# Reshaping a nanobody's interface with a methyltransferase

The starting design is a nanobody that lies against a largely helical patch of its target, a methyltransferase family protein from Alphaproteobacteria, using its framework as well as its three binding loops (CDR1 to CDR3). All structures and effects on binding here are computed estimates, presumably reasonable but never measured.

Target: MSGFSADWLALREPFDLKARNAEVETAFENALPAGEVTVLDLASGAGSTVAALDQRLRAGGRSSLSWILTDNDAGLLGHAKDRYANVGTTRVSVRQADLALELERLPFSDVDAVTTSAFLDLVDHRFVERLAGCVIAHRQPFLASLSYDGRTQITPGHAYDTIVVEAVNRHQKTDKGFGAALGPDAADFAIGLFQSAGLTVIRGHSDWLIPPGAAAIQMELISGWRAAAGEMDLAADLLSAWFEDRMRLVGEARLSIRVGHIDFAVMPS

Starting binder: QVQLQESGGGLVQAGGSLRLSCAASGNILSLARGGWYRQAPGKEREFVAAIFTEDITVYADSVKGRFTISRDNAKNTVYLQMNSLKPEDTAVYYCASGPGLYWGQGTQVTVSS

Structure prediction before any mutation:
Amino acid sequence: MSGFSADWLALREPFDLKARNAEVETAFENALPAGEVTVLDLASGAGSTVAALDQRLRAGGRSSLSWILTDNDAGLLGHAKDRYANVGTTRVSVRQADLALELERLPFSDVDAVTTSAFLDLVDHRFVERLAGCVIAHRQPFLASLSYDGRTQITPGHAYDTIVVEAVNRHQKTDKGFGAALGPDAADFAIGLFQSAGLTVIRGHSDWLIPPGAAAIQMELISGWRAAAGEMDLAADLLSAWFEDRMRLVGEARLSIRVGHIDFAVMPS
Amino acid sequence: QVQLQESGGGLVQAGGSLRLSCAASGNILSLARGGWYRQAPGKEREFVAAIFTEDITVYADSVKGRFTISRDNAKNTVYLQMNSLKPEDTAVYYCASGPGLYWGQGTQVTVSS
């Protein structure tokens, strides 16, 4: 888990940062109090949310901005802490937690806002209900970024793209450690919960746009999709033909990939 | 942890050949992919070639037909045979492996005209 997670997180981060929805982030920023602000980042990984938001949020007239990063992976948290130890006025602390078991034990009462990135598609509906409950109970702005939404487009197309992407989307719903995951349904499910509680939600697309020539990330995505589709019992010959064609175009620097995500921000009541 | 060691670089005249080797150590006996990238001074690192399990190979257009990637699974080593070298091939060549970006230290290739 940790080895490919660290390298994968580093590989994807530039695309994550470029994809994040500016309107949604502005809505979240506008909901934060002035003065001293502490943000709890859930499933923080290597701290990409701090990279995305810290400088921008501090520019909003806040006297201090602190982050509490929480993740199951102590190695990723150690990396994140080291990453930010010598970065200007950035203030980061870490807290290892098994989010599946310990969500309600996190210091929600001690923070002004909650963020998460690339996480909600990995959890089940009950976890999202628990998380919404925590956010609502503490009347906190909540930002969820980069939840996969099922829209994967590869250009130029291949006859098998649709069946492979459909298999990947089924694979997204298998158990990732939190029960049967919501996968592509996660953002819509979470938004519905907050709206049913009477809260305003601002949402927008945050698609990866991966250009021709970005071979490293393209090869990782295509390899991962082949593996996921194989676990969903697509025929080996079909997958090999698809994989060879897709990789040929990676090498030719002719392949473009769009991966759909949704960002949303929940305004406190 | 994967450790990668490139070798085989050097100075060669245009039209010549070199063979680069990348020996992998550590816990990588089931290497799913070997790859080569290069970086010329002042340029971004660019993809050169990759080899996946079985016989699937991928080449950048700029090297297709001149370079051949191969692997020896018994030695956990990936090779890049570079023929018909051009001055434009001058770069530091990096071996890459695994599902993420595991990089070697790099080996200099200099092609004189």

Numbering runs sequentially along each chain, without an antibody scheme. The binder's Phe47, Ala50, Phe52, Ile56 and Val58 cover a mostly nonpolar surface around target Met219, Phe243 and Met247. Binder Arg33 forms a salt bridge with target Glu220, and binder Lys64 forms another with target Glu252, which also lies near the like-charged binder Asp61. In CDR3, Leu101 rests on target Leu11, while Tyr102 hydrogen-bonds to target Asp7. Each candidate is built from and compared with the reference, the best design so far.

## 1. Proline 99 to phenylalanine

What's the verdict on proline 99 to phenylalanine? Unfavourable, with much weaker predicted binding. This CDR3 proline only grazes target Glu220, and the candidate has no reliable placement on the target. Contacts do not explain the loss, though proline's rigid ring may help shape the loop.

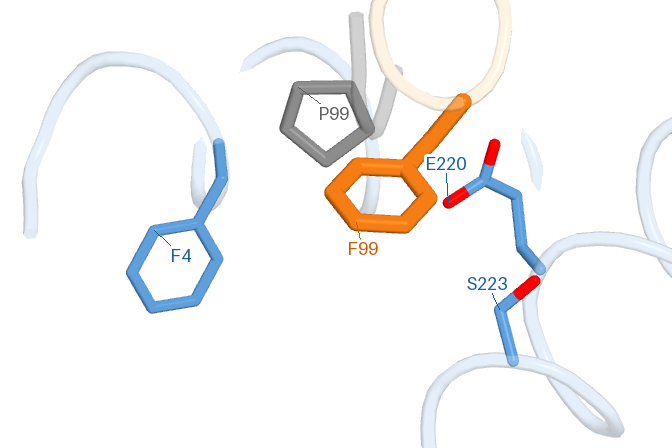
Proline 99 (gray) to phenylalanine (orange), overlaid on the reference pose, with target Phe4, Glu220 and Ser223 in blue. Here and below, any dashes link polar atoms that lie close in one sampled model; some don't hold up in repeat predictions, and the text doesn't count them.

## 2. Isoleucine 56 to valine

Is isoleucine 56 to valine predicted to improve on the reference? No, it is a step backward. In CDR2, Ile56 lies against target Phe243 and Glu244. Valine is one carbon smaller and may cover that surface less well, but the candidate's position is too uncertain to tell.

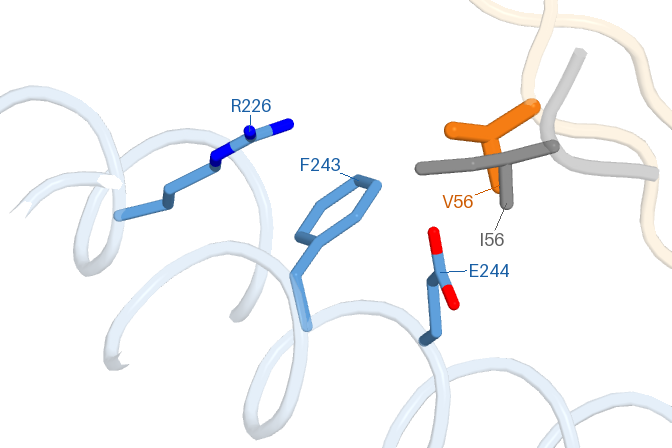
Isoleucine 56 to valine, beside target Arg226, Phe243 and Glu244.

## 3. Glycine 100 to leucine

Should we expect glycine 100 to leucine to leave binding intact, or change it? Expect a large change for the worse. Gly100 in CDR3 only brushes target Glu220, and no dependable complex emerges with leucine. The loop may need glycine's small size or its unusual backbone freedom.

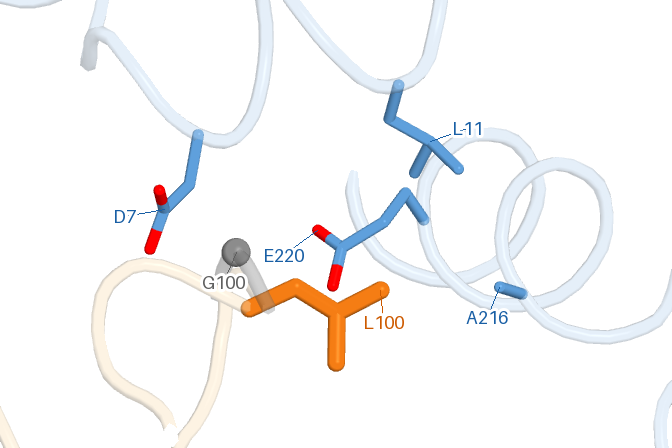
Glycine 100 to leucine, near target Asp7, Leu11, Ala216 and Glu220.

## 4. Arginine 33 to histidine

How does arginine 33 to histidine fare? Very favourably: predicted binding improves greatly, and this candidate becomes the reference. The CDR1 arginine's salt bridge gives way to a histidine that touches target Glu220 and hydrogen-bonds to both it and Ser223.

Elsewhere, binder Tyr37 now meets target Ala216 and hydrogen-bonds to its backbone, binder Thr53 hydrogen-bonds to target Arg226, and binder Asp61 no longer presses on target Glu252. The shorter side chain may let the whole nanobody settle more favourably.

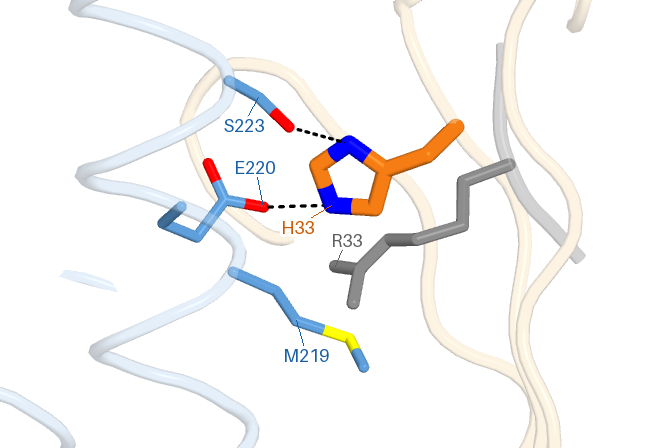
Arginine 33 to histidine, with target Met219, Glu220 and Ser223.

## 5. Isoleucine 56 to valine and glycine 98 to tyrosine

Are isoleucine 56 to valine and glycine 98 to tyrosine together predicted to beat the reference? Yes, they are an improvement, and both carry forward. Where Gly98 in CDR3 hardly reaches target Glu220, tyrosine lays its ring against Met219 and Glu220. Binder Val56 keeps target Glu244 but loses Phe243.

Binder Pro99 gains contact with target Ser223 and Gly224, and binder Tyr37 with target Ala215, while binder His33 loses its contacts with target Glu220 and Ser223. The added aromatic surface could explain the gain, since valine alone is unfavourable in the starting design, but neither replacement is isolated in this background.

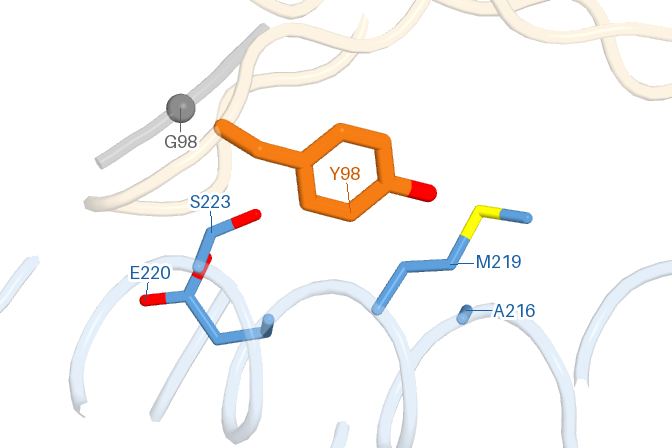
Glycine 98 to tyrosine, with target Ala216, Met219, Glu220 and Ser223.

## 6. Proline 99 to phenylalanine, beside Tyr98

With tyrosine next door, should proline 99 to phenylalanine preserve binding or alter it? The prediction is a sharp turn for the worse. Pro99 now nestles against target Ser223 and Gly224, whereas the candidate cannot be placed with confidence. Proline is preferred with or without those contacts, which suggests a role in loop shape.

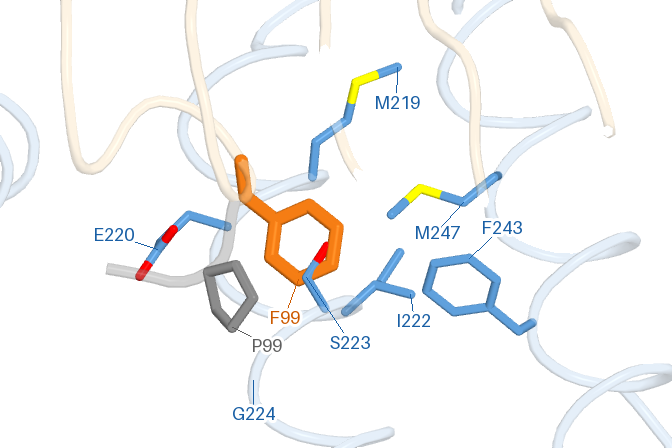
Proline 99 to phenylalanine, overlaid on the reference pose near target Met219, Ser223, Gly224 and Phe243.

## 7. Serine 30 to glycine

What's the verdict on serine 30 to glycine? Unfavourable, with far weaker modelled binding. Neither residue at this CDR1 position keeps a lasting contact with the target, yet binder Tyr37 loses its hydrogen bond to the backbone of target Ala216. The effect appears indirect, perhaps because glycine loosens the loop.

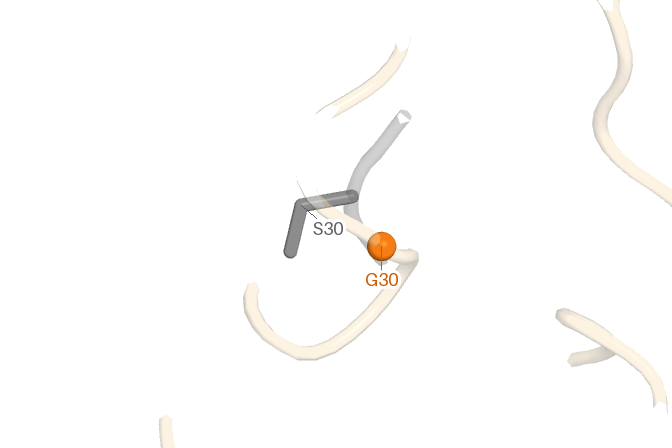
Serine 30 to glycine, with no target residue close enough to draw.

## 8. Proline 99 to phenylalanine and glycine 100 to leucine

Is pairing proline 99 to phenylalanine with glycine 100 to leucine predicted to be an improvement? No, it is a long step backward. In the reference, Pro99 sits on target Ser223 and Gly224, and the Gly100 backbone hydrogen-bonds to target Ser5 and Glu220. The candidate finds no convincing fit, possibly because the bulky pair distorts this stretch.

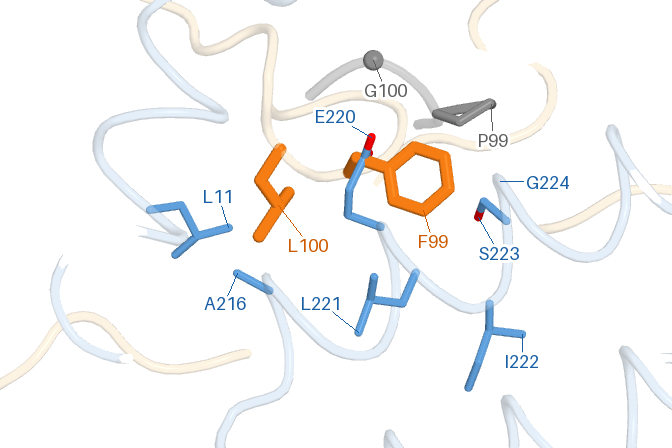
Proline 99 to phenylalanine and glycine 100 to leucine, overlaid on the reference pose near target Leu11, Glu220, Ser223 and Gly224.

## 9. Proline 99 to phenylalanine and leucine 101 to alanine

Should we expect proline 99 to phenylalanine plus leucine 101 to alanine to leave binding as it is? No, expect it to become much worse. Besides removing the proline, this strips away a side chain that touches target Trp8, Leu11 and Glu220. The new arrangement is uncertain, and this pair alone cannot apportion the loss.

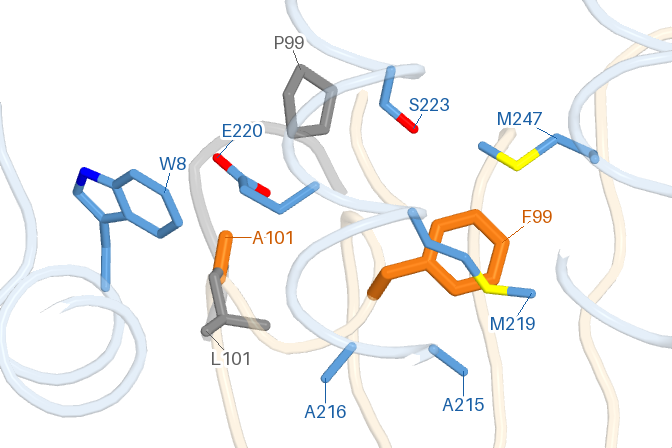
Leucine 101 to alanine and proline 99 to phenylalanine, overlaid on the reference pose near target Trp8, Met219, Glu220 and Ser223.

## 10. Leucine 101 to alanine

How does leucine 101 to alanine fare by itself? Unfavourably, with far weaker predicted binding and no trustworthy placement. Alanine could in principle keep leucine's backbone hydrogen bonds to target Ser5 and Glu220, so the likelier cost is lost nonpolar contact with target Trp8 and Leu11.

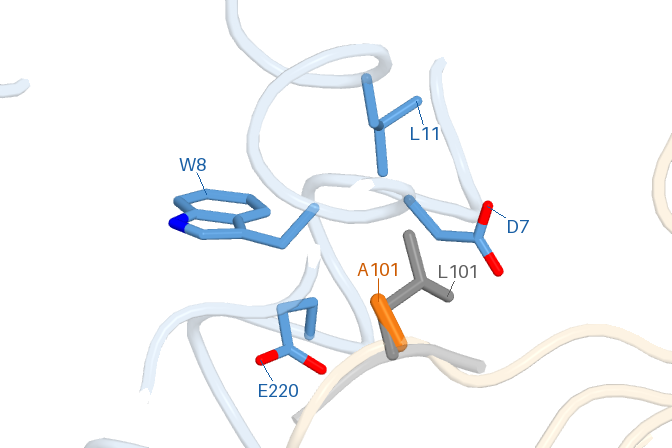
Leucine 101 to alanine, overlaid on the reference pose beside target Asp7, Trp8, Leu11 and Glu220.

## 11. Glycine 100 to leucine, in the current reference

Is glycine 100 to leucine alone predicted to improve on this reference? No, it is a large setback. Glycine holds its backbone close to target Ser5 and Glu220, while the leucine candidate has no well-defined fit. As in the starting design, the loop seems unable to accommodate a large side chain here.

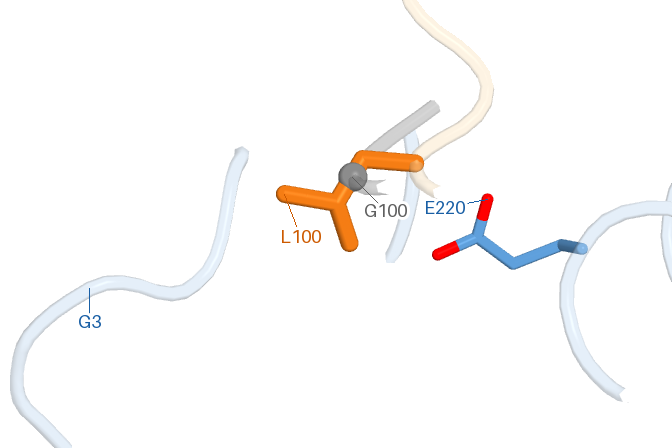
Glycine 100 to leucine, overlaid on the reference pose near target Gly3 and Glu220.

## 12. Tyrosine 98 to serine and proline 99 to phenylalanine

Should tyrosine 98 to serine with proline 99 to phenylalanine leave binding intact, or change it? Predicted binding changes greatly for the worse. The original pair covers target Met219, Glu220, Ser223 and Gly224, and the new pair's contacts cannot be established. The proline replacement is very damaging alone, so serine's share is unknown.

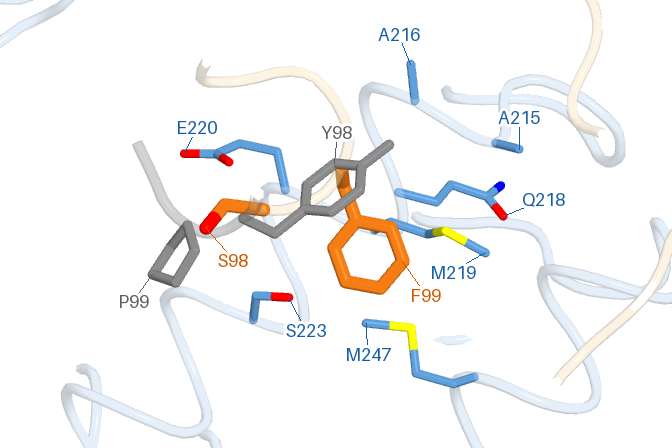
Tyrosine 98 to serine and proline 99 to phenylalanine, overlaid on the reference pose near target Ala216, Met219, Glu220 and Ser223.

## 13. Leucine 101 to phenylalanine

What's the verdict on leucine 101 to phenylalanine? Favourable: predicted binding improves, making this the reference. Phe101 keeps the backbone hydrogen bonds to target Ser5 and Glu220 and the contacts with Trp8, Leu11 and Glu220, and also reaches target Asp7 and Ala216. The broader ring probably fills this partly nonpolar site better, although binder Tyr37 loses touch with target Ala215.

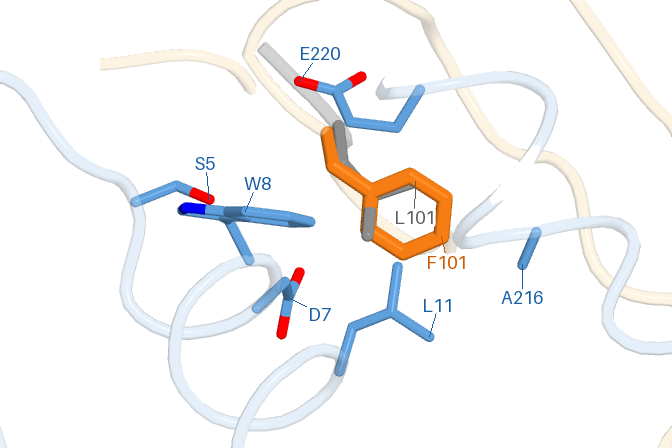
Leucine 101 to phenylalanine, among target Ser5, Asp7, Trp8, Leu11, Ala216 and Glu220.

## 14. Phenylalanine 52 to methionine and serine 97 to valine

Are phenylalanine 52 to methionine and serine 97 to valine predicted to improve on the reference? No, they are a major step backward. In CDR2, Met52 keeps the ring's contacts with target Phe243 and Met247 but loses Met219. Binder position 97 only skims target Glu220 either way, and binder Tyr37 regains target Ala215. Losing aromatic cover may matter, but so may valine's effect on CDR3, and the two are not separated.

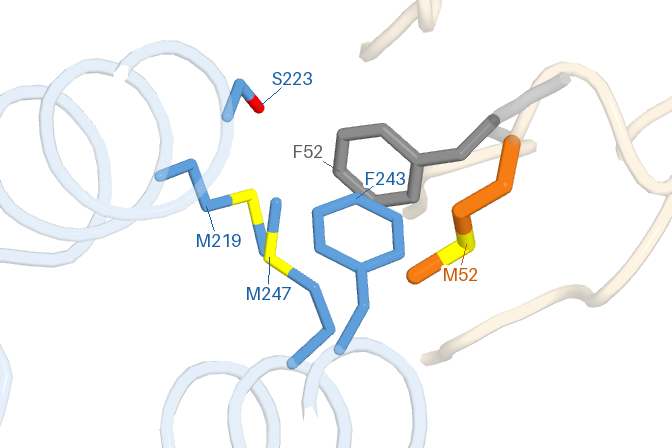
Phenylalanine 52 to methionine, with target Met219, Ser223, Phe243 and Met247.

## What this target wants

Candidate 13 is the best design overall, with a confidently modelled interface and far better predicted binding than the start. It carries arginine 33 to histidine, isoleucine 56 to valine, glycine 98 to tyrosine and leucine 101 to phenylalanine.

Final binder: QVQLQESGGGLVQAGGSLRLSCAASGNILSLAHGGWYRQAPGKEREFVAAIFTEDVTVYADSVKGRFTISRDNAKNTVYLQMNSLKPEDTAVYYCASYPGFYWGQGTQVTVSS

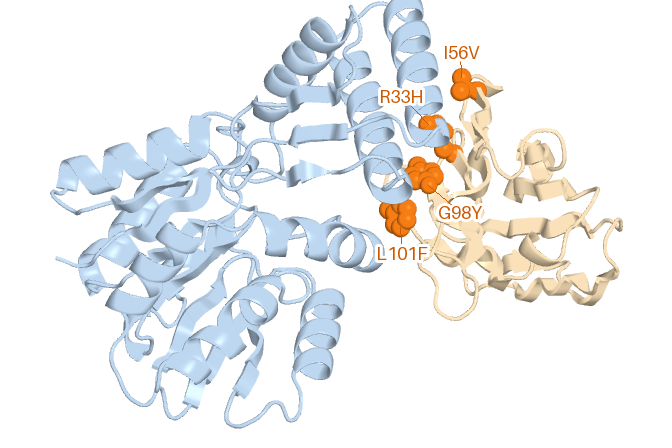
The whole final complex, with the target pale blue, the binder pale orange and side chains that differ from the start as orange spheres.

The predictions favour nonpolar cover over target Met219, Phe243 and Met247, supplied by binder Phe47, Ala50, Phe52 and Val58. Around it, binder Tyr37 hydrogen-bonds to the backbone of target Ala216, binder Glu54 pairs with target Arg226, and the backbone of binder Trp103 hydrogen-bonds to target Asp7.

In CDR3, the favoured arrangement has tyrosine at 98 against target Met219 and Glu220, proline at 99, glycine at 100 and a large nonpolar side chain at 101, where phenylalanine does best of those tried. Target Glu220 takes hydrogen bonds from this loop's backbone and appears not to need a salt bridge: histidine is preferred to arginine at binder position 33, although its own contacts do not persist.

The predictions argue against bulky replacements at binder positions 99 and 100, alanine at 101, glycine at 30, and methionine at 52 combined with valine at 97. Several of these positions make little or no contact with the target, so light contact is a poor guide to what can safely change.